Researcher: A phenylalanine sits on one strand of this target, with aspartates and a lysine on the strands and loops around it. The target is an SRPBCC family protein from Alphaproteobacteria, possibly just one domain of it, and the binder is a nanobody.

Target sequence: MIDAVGHVEAAVSADMAWTLLGGFDNLPLWLPKIRKSILEDGGRLRRLALADGVTIIERLLSFDEQKRFYTYAYVSGPDPVEDYVGKVAVETSGPDSCIITWGSFFLPVGLSDLEATERYQGAYTSALRYVKTLLETNARKVPSQDFS

Starting nanobody: QVQLVESGGGSVQAGGSLRLSCAASGSTSEIVRMGWFRQAPGKEREGVAALMPAKGSKYYADSVKGRFTVSLDNAKNTVYLQMNSLKPEDTALYYCAAKALFFRRDSPSGEYDYWGQGTQVTVSA

The two are predicted to dock like this:
Amino acid sequence: MIDAVGHVEAAVSADMAWTLLGGFDNLPLWLPKIRKSILEDGGRLRRLALADGVTIIERLLSFDEQKRFYTYAYVSGPDPVEDYVGKVAVETSGPDSCIITWGSFFLPVGLSDLEATERYQGAYTSALRYVKTLLETNARKVPSQDFS
Amino acid sequence: QVQLVESGGGSVQAGGSLRLSCAASGSTSEIVRMGWFRQAPGKEREGVAALMPAKGSKYYADSVKGRFTVSLDNAKNTVYLQMNSLKPEDTALYYCAAKALFFRRDSPSGEYDYWGQGTQVTVSA
Repeated sequence: MIDAVGHVEAAVSADMAWTLLGGFDNLPLWLPKIRKSILEDGGRLRRLALADGVTIIERLLSFDEQKRFYTYAYVSGPDPVEDYVGKVAVETSGPDSCIITWGSFFLPVGLSDLEATERYQGAYTSALRYVKTLLETNARKVPSQDFS
Repeated sequence: QVQLVESGGGSVQAGGSLRLSCAASGSTSEIVRMGWFRQAPGKEREGVAALMPAKGSKYYADSVKGRFTVSLDNAKNTVYLQMNSLKPEDTALYYCAAKALFFRRDSPSGEYDYWGQGTQVTVSA
């Protein structure tokens, strides 16, 4: 079994980052390959539709609003993983800065430990760089002009 | 932070049974794997059993398959090791261990982060 982890520091508060990342149904807002997310089973499952017609199902395992993290299991989809548990977390690093973490622990199927670590760490890191840009660009926006 | 406390060790004659308990406390919602290890005098520590709480998957060393059963009580955050048909070669100090998703930089990939102090099991011929 292996760990794969990505981190990014963003120049926004932890609360601002958590507003984007902390909803179990929010993946389409910050992960462009996910076209749609539908909550099922009282909000404990998310059904994810990718643009290529692939469906992924994931189960919420734990959610902590105060500590700003959730964990989830991979239930169904094309990923070469077994016993997968993922985590999304936001930690403050200052009043206007935070560290965002996305990672997982799983048994690779059909990949070496090194191949799986590089593939998933690369995917998380790439997604979090986009999240950083999205958050920091939105935080710098001035209010829209009034049509006075 | 997770704390693990083992109990249930003792002395038993060959063919007997014992049940070990490992109570977890602290930030237990982030635990993704629990395991049992043992170390006999002069030997390296070896894995005995493991459980993945999310799916309930269980893993056993070949030397204990069919004799030992790992289980979890989620309400008590306690993992058990039921040891049946005990043999003198099962004599060891038994440790509970846990993996948590804190992603701390001082933990190598795939290793357990937290360990109990151990409980002694002694099996007489």

Modeller: That phenylalanine is target F105, which meets binder V32, R33, M52, K99 and L101 at the start. Nanobody numbering here is sequential along the chain. All structures and outcomes are computer predictions, and none is a measurement.

Researcher: Trial 1 is K55Q, in the binder's CDR2. The lysine forms a salt bridge with target E82.

Modeller: The edit is predicted to bind better and enters the working design. Glutamine rests against target D83 and hydrogen bonds to the backbone of target Y84, while binder L101 and E111 gain contacts. A neutral amide reaching the backbone seems to suit this loop more than the charge pair does.

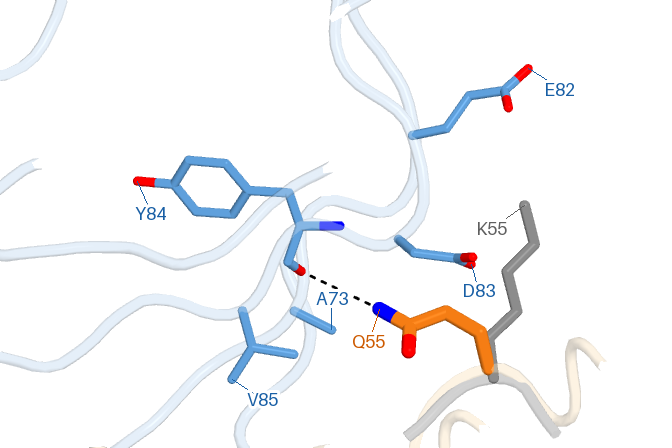
K55Q near target E82, D83 and Y84, with the old side chain gray, the new one orange and target residues blue. Only one of the repeated predictions is pictured each time, with dashes for its possible hydrogen bonds; the text counts only contacts that most of the models share.

Researcher: What about S57Y+K99F? S57 in CDR2 hydrogen bonds to target D83, and K99 in CDR3 pairs with target D3 while lying against target F105.

Modeller: This pair is predicted to bind far worse, and no reliable pose emerges. Phenylalanine cannot form the salt bridge, and tyrosine may be too large for the serine's place, but either edit could be responsible.

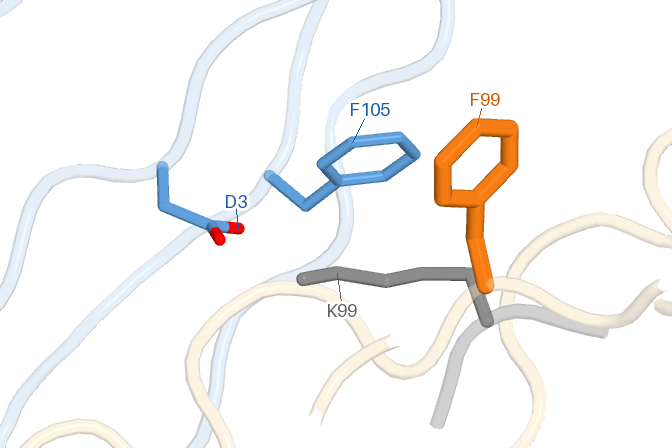
K99F near target D3 and F105, with the variant laid onto the earlier pose.

Researcher: Next is P53V in CDR2, where the proline has no steady contact with the target.

Modeller: The prediction is better binding, so V53 is carried forward. Valine makes no steady contact either. Elsewhere, binder M52 reaches target V85 and binder F103 reaches target D3, while V32 and E111 lose contacts. Replacing the rigid proline may let the loop settle differently, though the contacts give no direct explanation.

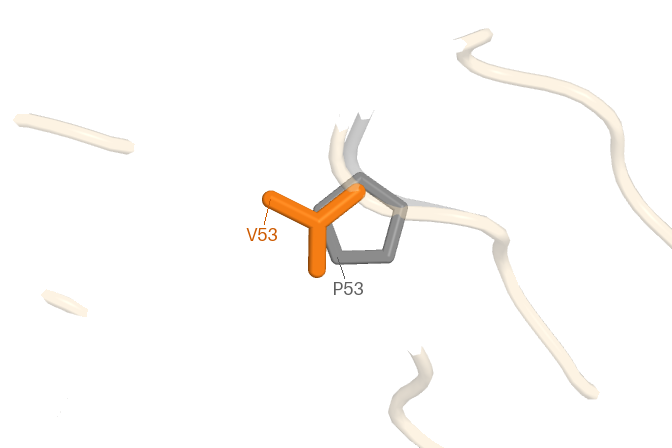
P53V, with no target residue close enough to draw.

Researcher: And S29G, in CDR1? The serine only grazes target S62.

Modeller: Predicted binding is about the same, and the working design keeps serine. Glycine grazes that residue too, so the hydroxyl probably contributes little.

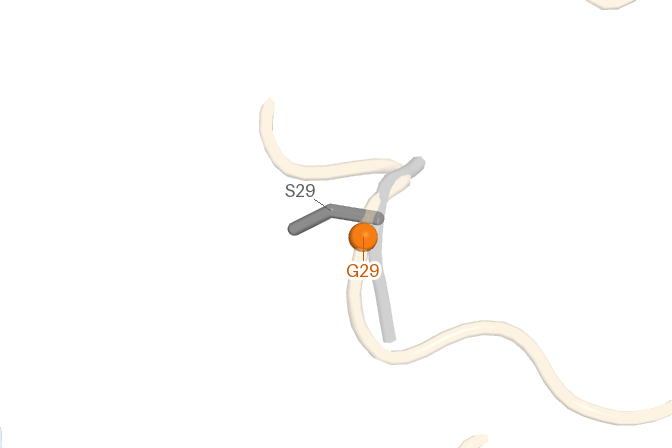
S29G, with no target residue within drawing range.

Researcher: Trial 5 is F103I in CDR3. The ring lies across target D3, V5, K87, T101, G103 and S104.

Modeller: That is predicted to bind worse. Isoleucine finds no steady contact, and neighbouring binder F102 takes up target V5 and K87. A target glycine leaves room on the strand's surface, which a flat ring may cover better than a branched chain can.

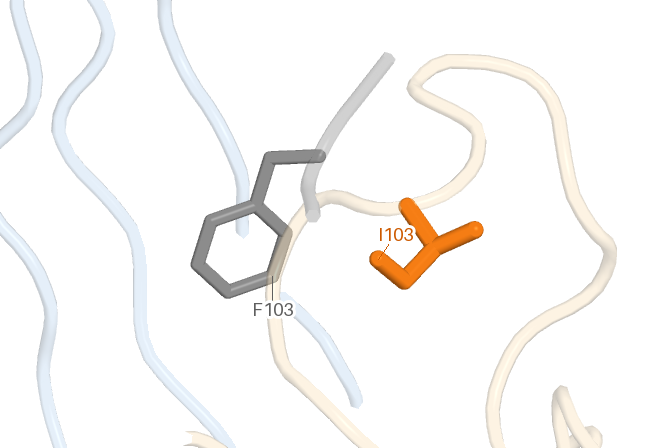
F103I, with the old binder laid onto the new pose and no target residue near enough to show.

Researcher: How does F103E fare, replacing the same ring over the same patch?

Modeller: It too is predicted to bind worse. Glutamate makes no steady contact, and binder F102 again moves in. Repulsion from target D3 is possible, but since isoleucine also suffers, losing the ring is the simpler explanation.

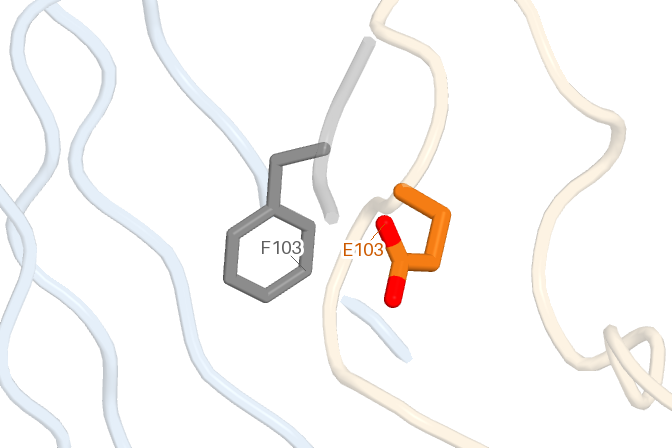
F103E, with the old binder laid onto the new pose and no target residue in range.

Researcher: Now Y59H+R105K. Binder Y59 in CDR2 hydrogen bonds to target D83, and binder R105 in CDR3 leans on target H7 and I99.

Modeller: Together they leave predicted binding about level, and neither is kept. Histidine only brushes target D83 and lysine has no steady partner. Either the old contacts matter little, or gains by binder V32, L101 and S109 offset them.

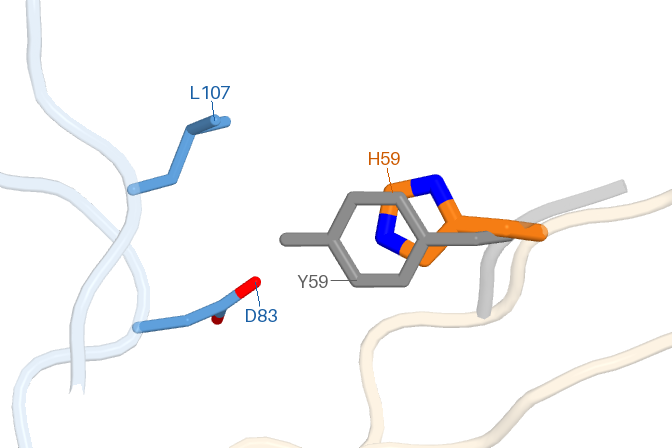
Y59H beside target D83 and L107.

Researcher: Trial 8 is F102L+E111S, both in CDR3. F102 just skims target K87, and E111 has no steady contact in the working design.

Modeller: The pair is predicted to bind better, and both edits are carried forward. Leucine still skims target K87, and serine lightly touches target D3. Binder E30 gains a salt bridge with target K67, though it also nears the like charge of target D64. Binder Y59 reaches target M1, while binder F103 and R105 lose some contacts. Removing a negative charge near target D3 may help, but the credit cannot be divided.

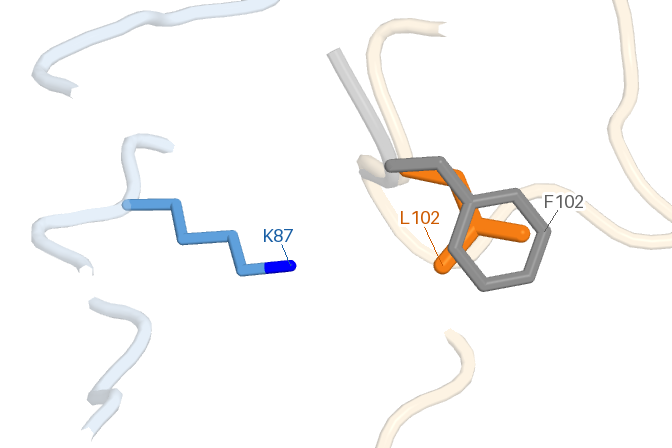
F102L beside target K87.

Researcher: What does S109N do? This CDR3 serine hydrogen bonds to the backbone of target D3.

Modeller: It makes no real difference to predicted binding, so serine stays. Asparagine keeps the bond and also rests against that aspartate. Either small polar residue seems able to do the job.

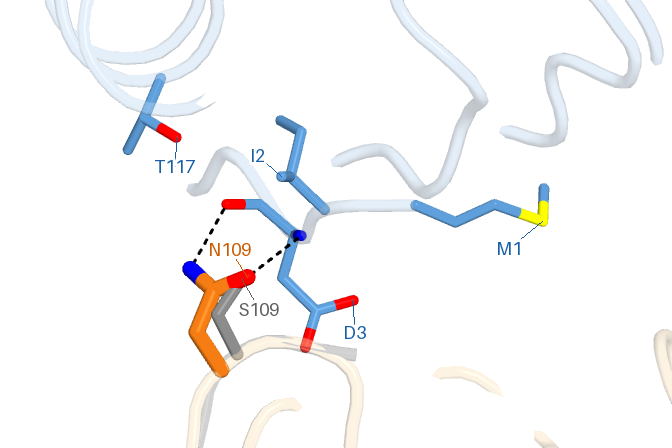
S109N near target M1, I2 and D3.

Researcher: Then Y59V. The tyrosine now touches target M1 as well as bonding to target D83.

Modeller: Predicted binding holds about steady, and the edit is not adopted. Valine loses both contacts, while binder L101 gains one with target F105. The tyrosine's hydrogen bond looks dispensable, perhaps because binder Q55 and S57 also engage target D83.

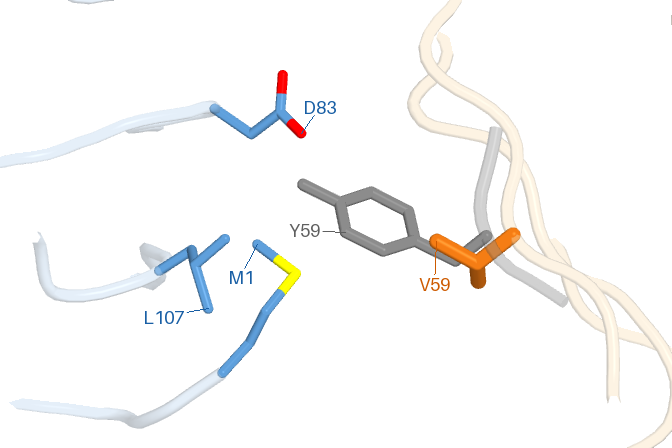
Y59V near target M1, D83 and L107.

Researcher: Trial 11 is F103K. In the working design, the ring covers target D3, V5, G103 and S104.

Modeller: With lysine, the design is predicted to bind worse. It makes no steady contact, even with an aspartate in that patch, and binder L101 and L102 pick up contacts nearby. Branched, acidic and basic replacements all fall short, which suggests that the ring's broad, flat shape is what counts.

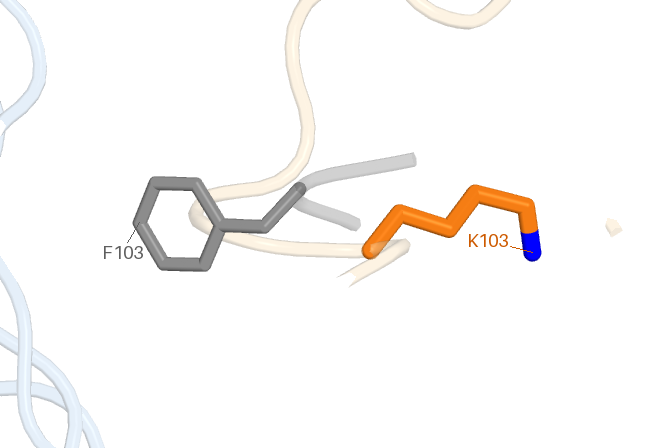
F103K, with the old binder laid onto the new pose and no target residue close enough to appear.

Researcher: What of Q55A+A100G? Q55 lies against target D83 and bonds to the backbone of target Y84, while A100 in CDR3 grazes target K87.

Modeller: The prediction is worse binding. Alanine loses the hydrogen bond and hardly reaches target D83, and glycine has no steady contact. The missing amide is a plausible cause, but glycine could also loosen CDR3, and this trial cannot separate the two.

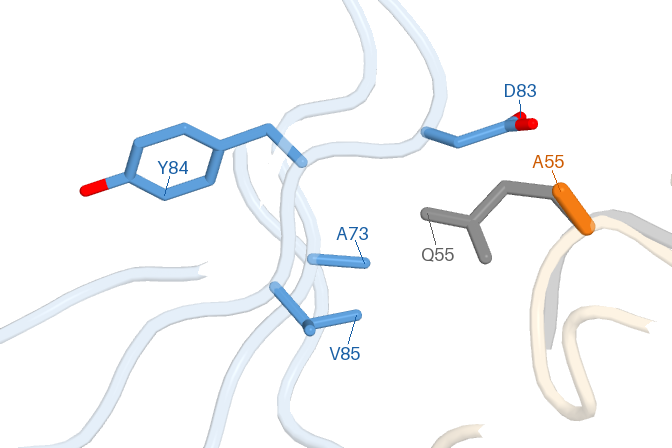
Q55A near target D83, Y84 and V85.

Researcher: Next comes S109P, at the serine that bonds to the backbone of target D3.

Modeller: Proline is predicted to bind worse. The bond disappears, leaving only a faint touch, and binder F103 also loses contact with target D3. Unlike serine or asparagine, proline cannot donate a hydrogen bond, and it constrains the loop. Either effect could explain the drop.

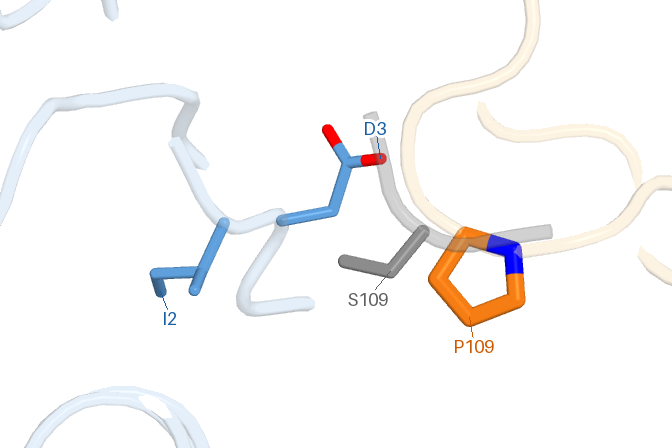
S109P beside target I2 and D3.

Researcher: And Y59R, replacing the tyrosine that meets target M1 and D83?

Modeller: Predicted binding is essentially unchanged, so tyrosine remains. Arginine keeps the contact with target M1 and forms a salt bridge with target D83. Adding a charge pair here does as little as removing the contacts, possibly because water competes for these groups.

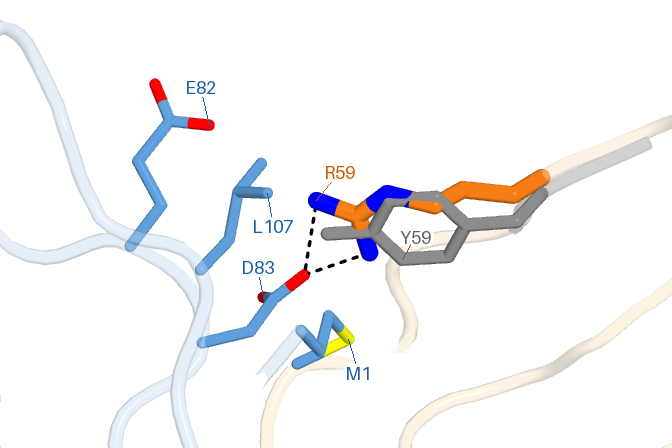
Y59R near target M1, E82, D83 and L107.

Researcher: Trial 15 is L102K. The leucine makes only glancing contact with target K87.

Modeller: The prediction stays about where it is, and leucine is retained. Lysine has no steady contact and can probably turn toward solvent, avoiding the target's positive charge.

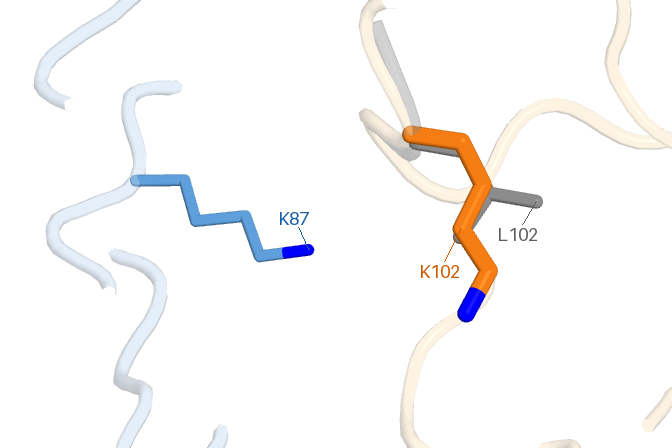
L102K beside target K87.

Researcher: How about K99L+L101H, in CDR3? K99 pairs with target D3 and lies against target F105. L101 covers target V85, G86 and K87, and its backbone hydrogen bonds to that lysine.

Modeller: This variant is predicted to bind far worse. L99 still touches target F105 but has no salt bridge, and H101 makes no steady contact. Binder L102 takes over target V85 and the backbone bond, suggesting that the loop slips, and binder M52, Y59 and S109 lose contacts. Both variants lacking K99 suffer heavily, but each has a second edit, so the lysine's role remains an inference.

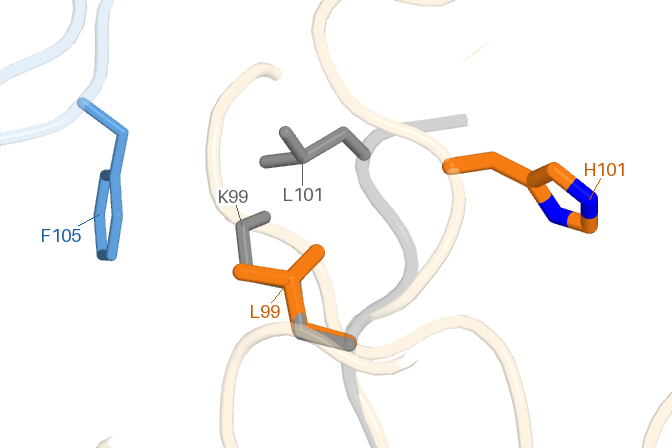
K99L+L101H near target F105, with the old binder laid onto the new pose.

Researcher: What happens with S29D, at the serine that grazes target S62?

Modeller: Binding is predicted to be much the same, and the edit is left out. Aspartate makes the same faint contact as serine and glycine, so this position seems peripheral.

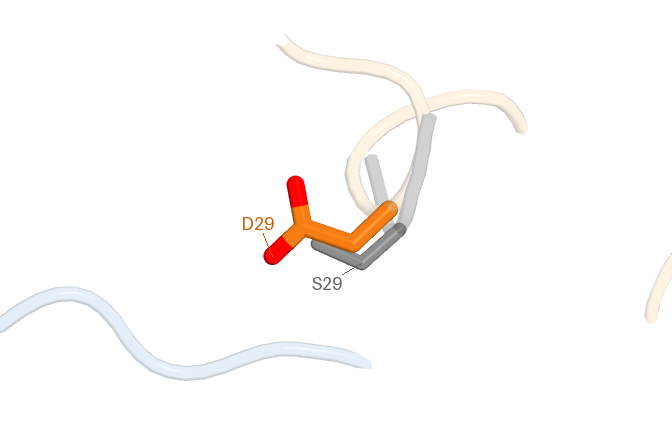
S29D, with no target residue near enough to draw.

Researcher: Trial 18 is S27Y in CDR1. The serine only brushes target K67.

Modeller: There is no clear change in predicted binding, so the working design stands. Tyrosine hydrogen bonds to target D64 and lies against it, K67 and F69. Binder E30 meanwhile loses both its salt bridge with target K67 and its closeness to target D64, so the gains and losses may cancel.

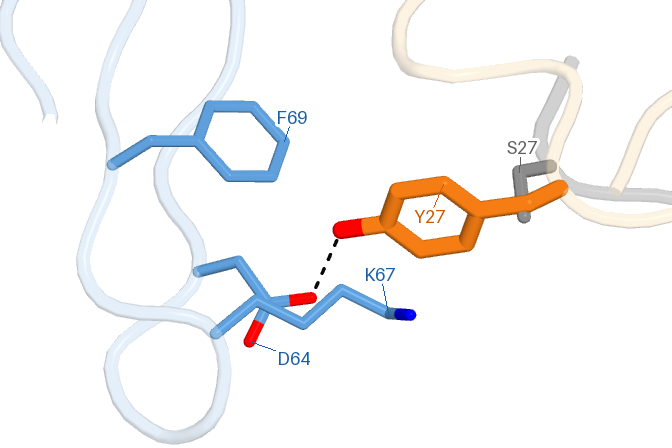
S27Y beside target D64, K67 and F69.

Researcher: Which design comes out best overall?

Modeller: The one carrying P53V+K55Q+F102L+E111S. It is predicted to bind far better than the start, and its modelled interface is confident.

Its sequence: QVQLVESGGGSVQAGGSLRLSCAASGSTSEIVRMGWFRQAPGKEREGVAALMVAQGSKYYADSVKGRFTVSLDNAKNTVYLQMNSLKPEDTALYYCAAKALLFRRDSPSGSYDYWGQGTQVTVSA

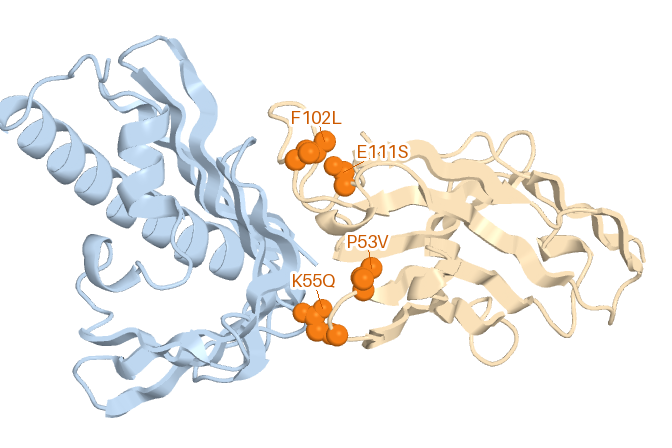
The whole final complex, with the target pale blue, the binder pale orange and the side chains that differ from the start as orange spheres.

Researcher: So what does this target want from a binder?

Modeller: The predictions favor a CDR3 spread across the strands, with phenylalanine at binder 103 over target V5 and G103 and a small hydrogen bond donor at 109 for the backbone of target D3. They also favor keeping K99 between target D3 and F105, and L101 along target V85 to K87, though neither is tested alone.

In CDR2, they favor glutamine at 55 for the backbone of target Y84, and valine over proline at 53. Binder R33 and M52 flank target F105 and S57 bonds to target D83, but their individual worth is unknown. Leucine at 102 and serine at 111 are favored as a pair.

Binder positions 27, 29 and 59 tolerate the replacements tried, and extra contacts at 27 or 59 bring no predicted gain. The edits to avoid are isoleucine or a charged residue at 103, proline at 109, and the pairs S57Y+K99F, K99L+L101H and Q55A+A100G.